The target is a DUF1566 domain-containing protein from Betaproteobacteria.

Target sequence: MFTLACANVPSASAEATIQEGRLAASGPLVYDPKTNLTWQRCALGQRWSPSGERCDGEPARITFDEAKTLESKGWRVPTLDELMSIVMKDRMPTIDSQAFPDTFPVYFWATDNRDRSSAWYVLFENGRSNHYFPPRTNRDAVRFVRTGPWTKDAGPRPPGHSRKP

Starting minibinder: MKLEEAVKLSLEELAEYLSKKLGVPISSGYDAIRGREMIAIDKPYEEIKTEEGRKKYDEALKEFEKIVDAYEKKHGISLSN

Folding the sequences together gives this model.
Amino acid sequence: MFTLACANVPSASAEATIQEGRLAASGPLVYDPKTNLTWQRCALGQRWSPSGERCDGEPARITFDEAKTLESKGWRVPTLDELMSIVMKDRMPTIDSQAFPDTFPVYFWATDNRDRSSAWYVLFENGRSNHYFPPRTNRDAVRFVRTGPWTKDAGPRPPGHSRKP
Amino acid sequence: MKLEEAVKLSLEELAEYLSKKLGVPISSGYDAIRGREMIAIDKPYEEIKTEEGRKKYDEALKEFEKIVDAYEKKHGISLSN
């Protein structure tokens, strides 16, 4: 019974989940070779469950300024074009739910494509984007992204990174 | 219509007025996800394929924001957008 060791599993895992947008899920991370972006598989505030291969809990709902404050080690709020690249409008929520399980159909922050201090959002209920106008207090979800493929030292961001009052 | 008259409209009337004034579809309604009334440009930015179309959208967005800001001030409200 060695055919299981036939590295087909790693190859199939990386290739079999690819659709338009070409997403390859690996544990808590999703790589998109078409855009050369690595995504957190769970939204901020959820926790990756290896045994269930899902995202437990609810996404945090935070202001854009709070989301920018939480950027670290290359993980950032996606640009509008980047966030739109994982939208799949033919389903609800409008995302590849195998690659991004337990995605709530709510608003997610993006930055402007050219001005990372300006905000947009995408509603994953319908996949539509719109411009955010401060000083309105929107509290939306965020899915962090990083440029480049995943590496061994880019391992999953620990959930619940400090919930200090 | 002048700004002083526009801020006296209902939100639905404002959306209709702005749609005509700015040449882009604008809708209003209740945003159950955020729990507030909403007014927004109802043209997905990602569907605009030309630089000319995006420029028109950007110009409309500036005037939209200005008028909605005035509307919010007049009515003492905070709209979802």
């Amino acid at each position: 019974m060695f055919t299981l060791a036939c590295a087909n599993v790693p190859s199939a895992s990386a290739e079999a989940t690819i659709q338009e947008g070409r997403l390859a899920a690996s544990g808590p991370l999703v790589y998109d070779p078409k855009t050369n972006l690595t995504w957190q598989r769970c939204a901020l505030g959820q926790r990756w469950s290896p045994s269930g291969e899902r995202c437990d809990g609810e996404p945090a709902r935070i202001t854009f300024d709070e989301a920018k404050t939480l950027e670290s080690k290359g993980w950032r709020v996606p640009t509008l074009d980047e966030l739109m690249s994982i939208v799949m409008k033919d389903r609800m929520p409008t995302i590849d739910s195998q690659a991004f399980p337990d995605t709530f159909p709510v608003y997610f922050w993006a930055t402007d494509n050219r001005d990372r201090s300006s905000a947009w959002y995408v509603l994953f209920e319908n996949g539509r984007s719109n411009h955010y106008f401060p000083p309105r207090t929107n509290r939306d979800a965020v899915r962090f992204v990083r440029t480049g493929p995943w590496t061994k030292d880019a391992g999953p961001r620990p959930p619940g990174h400090s919930r200090k009052p | 219509m002048k700004l002083e008259e526009a801020v006296k409209l209902s939100l639905e009337e404002l959306a209709e007025y702005l749609s005509k004034k700015l040449g882009v579809p604008i809708s209003s309604g209740y945003d159950a996800i955020r729990g507030r009334e909403m007014i927004a440009i109802d043209k997905p930015y990602e569907e605009i394929k030309t630089e000319e179309g995006r420029k028109k959208y950007d110009e409309a967005l500036k005037e939209f924001e200005k008028i909605v800001d005035a509307y919010e001030k007049k009515h003492g409200i905070s709209l979802s957008n």

All structures and effects on binding described here are computed predictions, not laboratory measurements.

What happens when the binder changes glutamate 65 to aspartate, aspartate 69 to serine and glutamate 72 to asparagine?

Predicted binding is weaker than at the start. All three sit in helix 4. Neutral Asn72 loses the salt bridge to target Arg136, Ser69 makes no lasting contact, and the shorter Asp65 meets target Pro134 instead of Phe133.

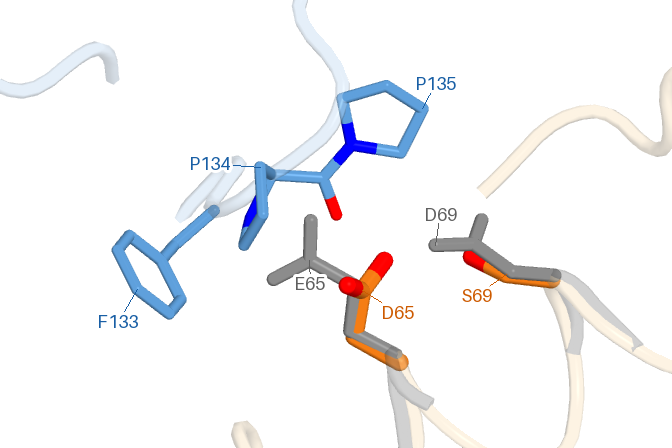
Glutamate 65 to aspartate and aspartate 69 to serine are overlaid, old side chains gray and new orange, near target Phe133, Pro134 and Pro135 in blue. The close-ups each come from a single predicted structure, whose polar contacts are dashed; only those that persist from model to model count as bonds in the text.

How does the starting design respond to aspartate 31 to histidine with glutamate 47 to lysine?

It scores far lower, and its placement on the target becomes uncertain. In strand 1, binder Asp31 normally hydrogen-bonds to target Tyr107, whereas Glu47 has no stable partner, so losing Asp31 is the likelier cause.

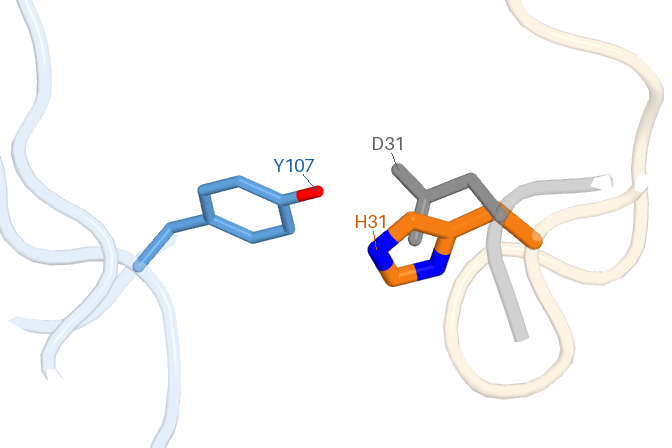
Aspartate 31 to histidine appears in the earlier pose beside target Tyr107.

What about arginine 34 to lysine with phenylalanine 64 to arginine?

Predicted binding is far weaker, with no reliable docking. The binder's loop residue Arg34 lies against target Tyr107, Tyr121 and Asn138 and forms a salt bridge with Asp140. Lysine keeps the charge but lacks the flat guanidinium group that suits aromatic neighbours. Removing binder Phe64's ring from target Phe133 may also hurt.

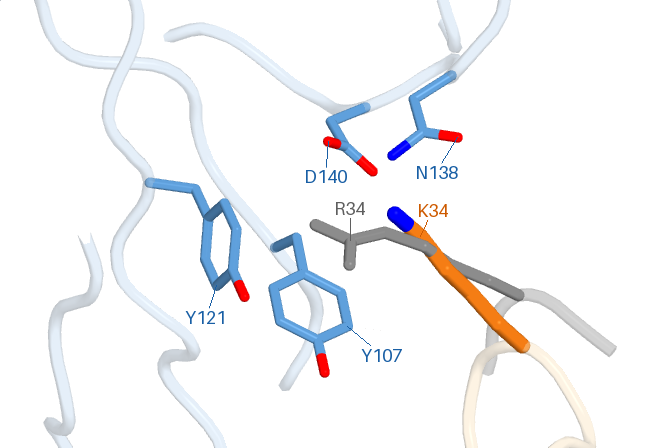
Arginine 34 to lysine is shown among target Tyr107, Tyr121, Asn138 and Asp140.

What follows from arginine 34 to glycine, glutamate 46 to serine and glutamate 65 to isoleucine?

This variant scores far below the start and cannot be placed confidently. Glycine has no side chain to offer target Asp140, and serine cannot reproduce the salt bridge from helix 3 to target Lys89. Both losses plausibly contribute.

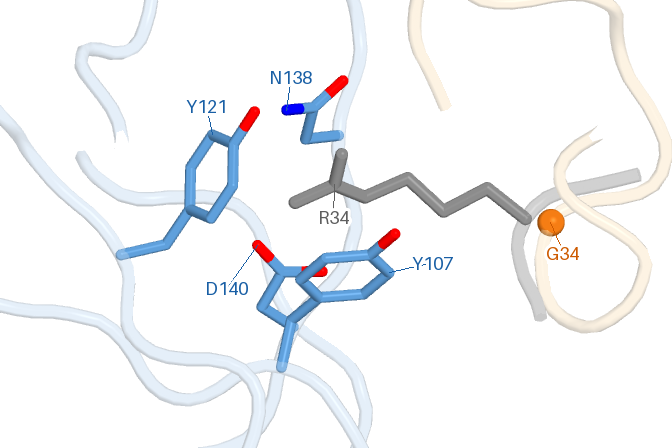
Arginine 34 to glycine appears in the earlier pose near target Tyr107 and Asp140.

How do leucine 61 to phenylalanine, glutamate 72 to arginine and serine 78 to threonine fare?

They are predicted to strengthen binding, and all three carry forward. In helix 4, Phe61 reaches target Phe133 as well as His131, suggesting that a ring suits this aromatic patch. Binder position 72 trades its salt bridge with target Arg136 for contact with Pro135, while loop residue Thr78 only grazes target Thr137.

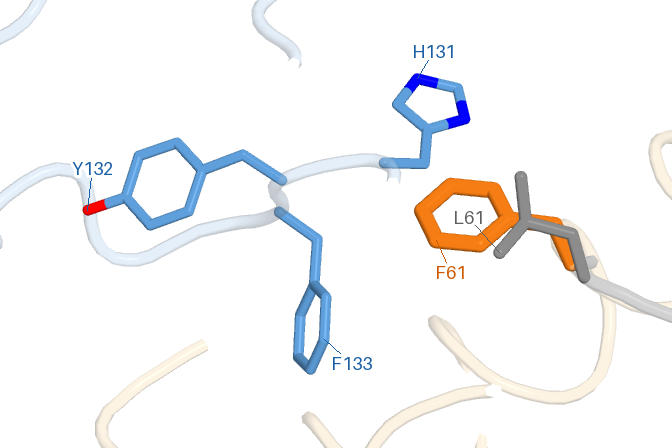
Leucine 61 to phenylalanine is shown beside target His131, Tyr132 and Phe133.

What do arginine 34 to asparagine and glutamate 46 to tyrosine do?

Predicted binding is far weaker than for the best design so far, and the pose is unresolved. Both replacements are neutral, probably leaving target Asp140 and Lys89 without complementary charges.

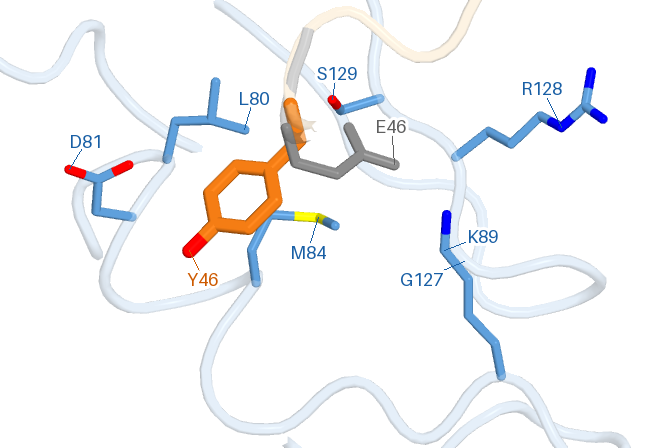
Glutamate 46 to tyrosine is shown near target Met84, Lys89 and Ser129.

How about arginine 34 to leucine, proline 44 to histidine and arginine 72 to serine?

These are predicted to diminish binding sharply, leaving no dependable pose. Leucine cannot pair with target Asp140. The other mutations replace side chains resting against target Arg128 and Pro135, so the blame may be shared.

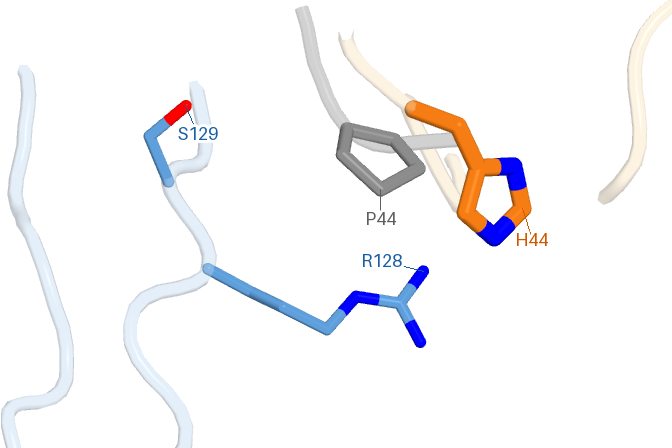
Proline 44 to histidine appears in the earlier pose beside target Arg128 and Ser129.

What comes of arginine 36 to glutamine with glutamate 46 to leucine?

The variant scores far below the best design so far. In strand 2, Gln36 loses arginine's hydrogen bond to target Asn138. Binder Leu46 gives up polar bonds to target Lys89 and Ser129 for hydrophobic Leu80 and Trp120. The binder shifts, and its Asp42 loses a salt bridge to target Arg128.

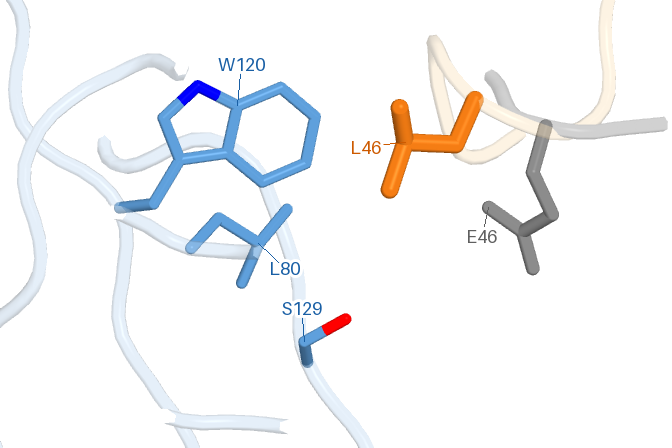
Glutamate 46 to leucine is overlaid in the new pose near target Leu80, Trp120 and Ser129.

What is the effect of alanine 32 to proline with arginine 54 to lysine?

Predicted binding is stronger, and both mutations are kept. Direct contacts do not explain this: neither new residue steadily touches the target, and Arg54 only brushes target Asp81 beforehand. Proline might stiffen its loop. Elsewhere, binder Glu46 and Tyr57 gain contact with target Arg128 and His131, respectively.

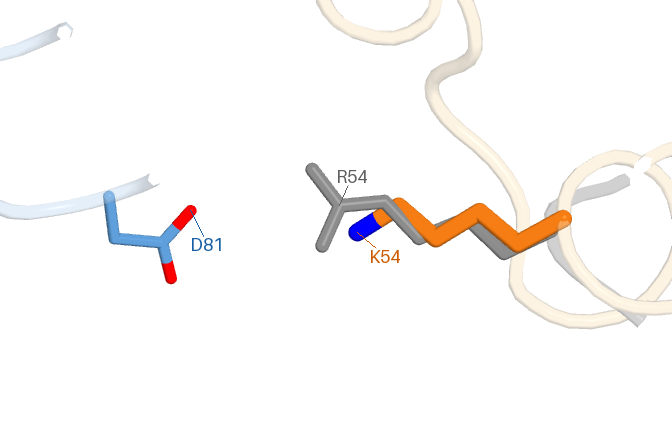
Arginine 54 to lysine is shown near target Asp81.

Where do arginine 34 to isoleucine and asparagine 81 to aspartate lead?

They are predicted to weaken binding greatly, with no trustworthy placement. Isoleucine removes the charge facing target Asp140. At the binder's C-terminus, aspartate lacks the amide with which Asn81 donates a hydrogen bond to the backbone of target His131.

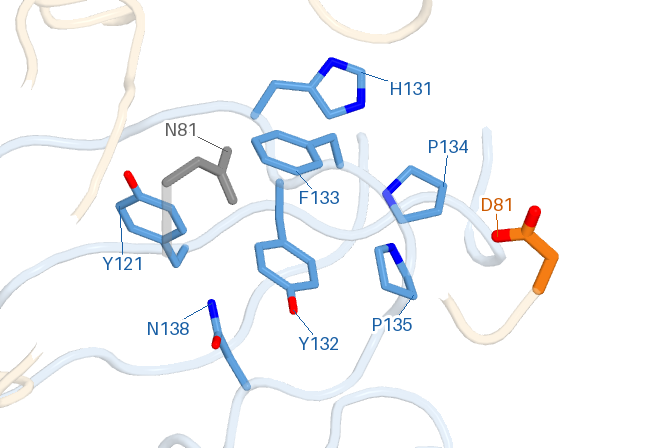
Asparagine 81 to aspartate appears in the earlier pose near target Tyr121, His131 and Phe133.

What happens with tyrosine 57 to methionine and glutamate 65 to tyrosine?

This variant scores above the best design so far and replaces it. Binder Met57 gives up tyrosine's contacts with target Trp120, Asn130 and His131. Further along helix 4, Tyr65 keeps contact with target Phe133, rests against His131 and hydrogen-bonds to that histidine's side chain and backbone. A ring with a hydroxyl seems well suited here. The binder also shifts, moving its Pro44 from target Arg128 to Trp120 and Asn130.

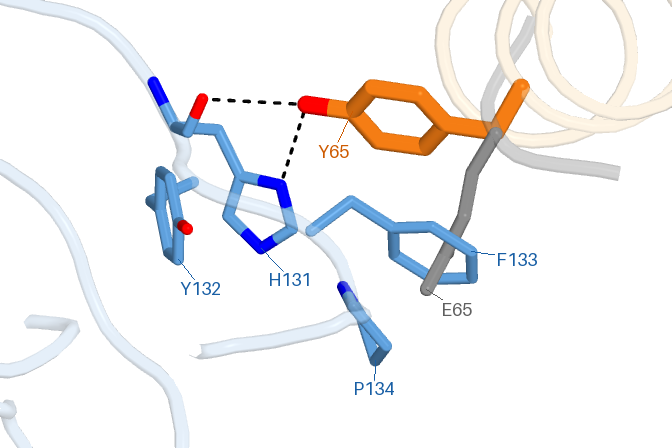
Glutamate 65 to tyrosine is shown beside target His131 and Phe133.

How does the design take arginine 36 to leucine with proline 44 to asparagine?

Predicted binding is far weaker. Leucine's side chain cannot hydrogen-bond to target Asn138, and binder Asn44 loses touch with target Trp120 and Asn130. Proline's nonpolar ring probably fits the tryptophan better than a polar amide does.

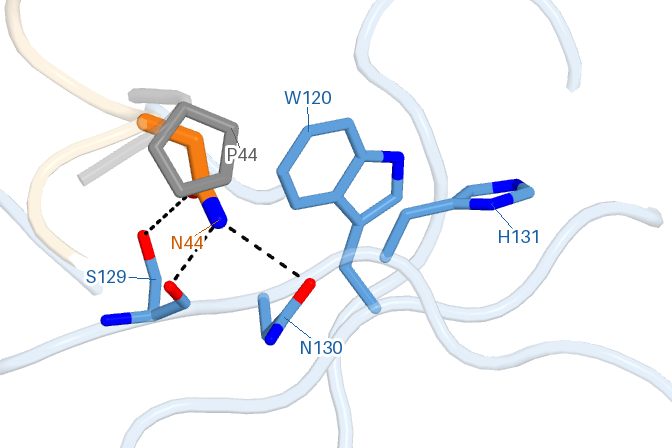
Proline 44 to asparagine is shown near target Trp120 and Asn130.

What results from arginine 34 to glutamine with tyrosine 65 to leucine?

The pair is predicted to diminish binding greatly. Binder Gln34 still meets target Tyr107, but offers Asp140 a hydrogen bond in place of a salt bridge. Binder Leu65, lacking both ring and hydroxyl, loses hold of target His131 and Phe133.

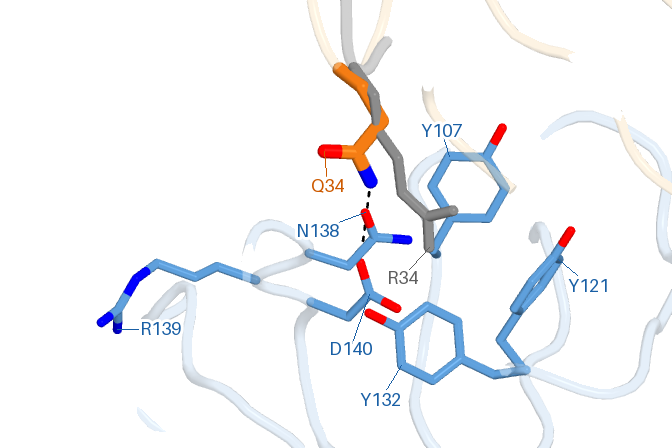
Arginine 34 to glutamine is shown among target Tyr107, Asn138 and Asp140.

What about glutamate 46 to aspartate with tyrosine 65 to asparagine?

This scores far below the best design so far. In a shifted pose, binder Asp46 forms a salt bridge with target Lys89, which Glu46 by now only skims. Binder Asn65 touches target Phe133 but loses the bonds to His131. The regained bridge apparently cannot offset the other changes.

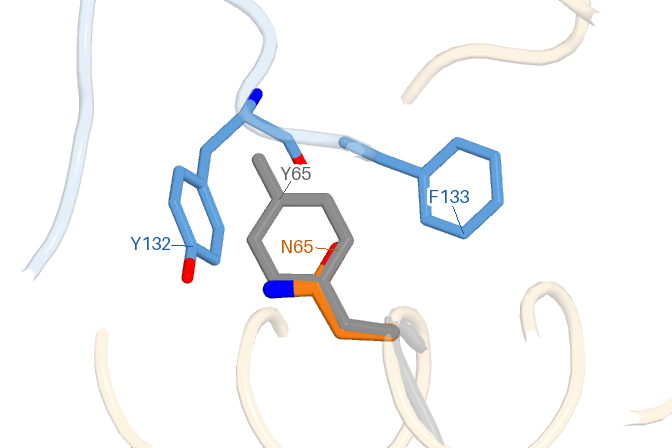
Tyrosine 65 to asparagine is overlaid in the new pose beside target Tyr132 and Phe133.

How do tyrosine 45 to glycine and tyrosine 65 to methionine compare?

Predicted binding is much weaker. Binder Tyr45 covers target Leu80 and Met84 and hydrogen-bonds to Asp81, whereas glycine does neither and may loosen helix 3. Binder Met65 keeps none of tyrosine's contacts with target His131 and Phe133, and the pose moves.

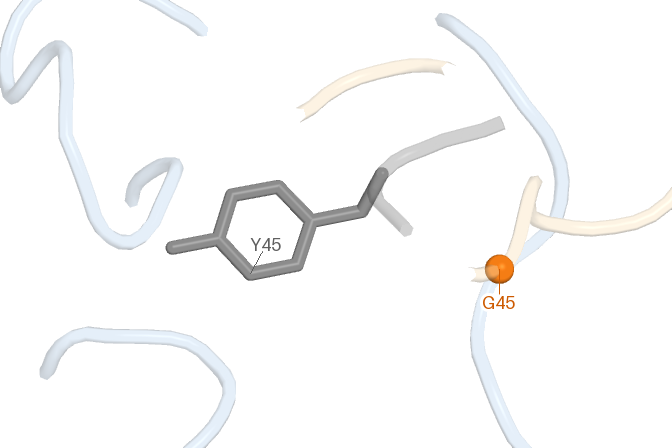
Tyrosine 45 to glycine is overlaid in the new pose, with no target residue close enough to draw.

What follows from aspartate 31 to tryptophan, glutamate 51 to arginine and arginine 72 to tryptophan?

They are predicted to weaken binding severely, and docking becomes uncertain. Bulky rings replace the partners of target Tyr107 and Pro135. Binder Glu51 forms a salt bridge with target Arg114, so reversing its charge could turn attraction into repulsion.

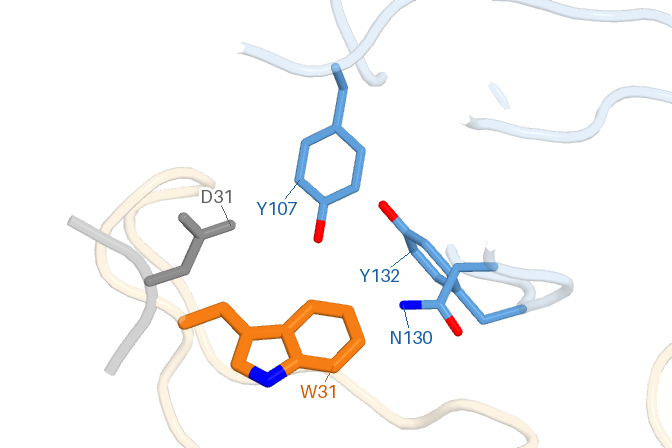
Aspartate 31 to tryptophan is shown near target Tyr107, Asn130 and Tyr132.

What do isoleucine 41 to glutamine, lysine 54 to tyrosine and arginine 72 to phenylalanine do?

The variant scores far below the best design so far. The backbone hydrogen bond at binder position 41 moves from target Asn130 to His131, Phe72 meets target Phe133 instead of Pro135, and Tyr54 stays against target Arg114. The shift also separates binder Pro44 from target Trp120, which may outweigh the new aromatic contacts.

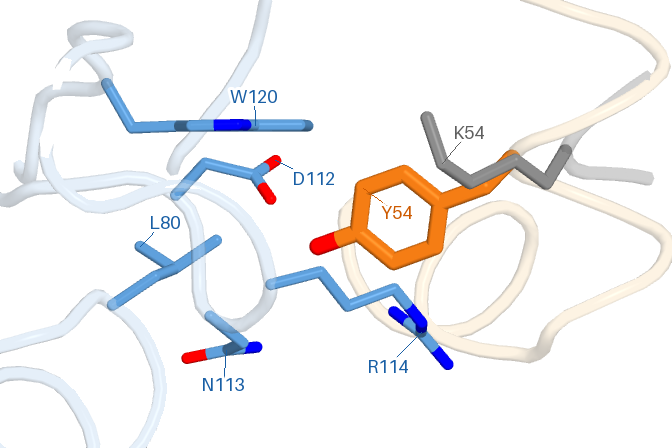
Lysine 54 to tyrosine is shown near target Arg114 and Trp120.

The best design overall carries Pro32, Lys54, Met57, Phe61, Tyr65, Arg72 and Thr78, and its predicted binding is far stronger than the start's, with a confidently modelled interface.

Final sequence: MKLEEAVKLSLEELAEYLSKKLGVPISSGYDPIRGREMIAIDKPYEEIKTEEGKKKMDEAFKEFYKIVDAYRKKHGITLSN

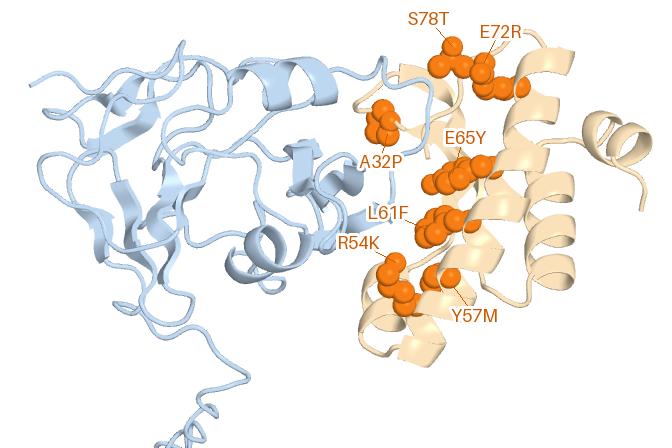
The final complex shows the target in pale blue, the binder in pale orange and side chains that differ from the start as orange spheres.

The predictions favor a binder that surrounds target Tyr107 with a small hydrogen-bond acceptor at 31, a hydrophobic isoleucine at 33 and an arginine at 34 that also reaches target Asp140. They favor keeping binder Arg36 bonded to target Asn138, the backbone at 41 to target Asn130, and Asn81 to target Tyr121 and His131.

Along the binder's helices, they favor rings: Pro44 against target Trp120, Tyr45 over target Leu80 and Met84, and Phe61 with hydrogen-bonding Tyr65 at target His131. An acidic side chain at 51 complements target Arg114.

They disfavor replacing binder Asp31, Arg34, Arg36, Pro44 or Tyr65, even with something as similar as lysine for arginine. Because every variant combines mutations, these preferences are inferences from recurring patterns, and no single residue's effect is isolated.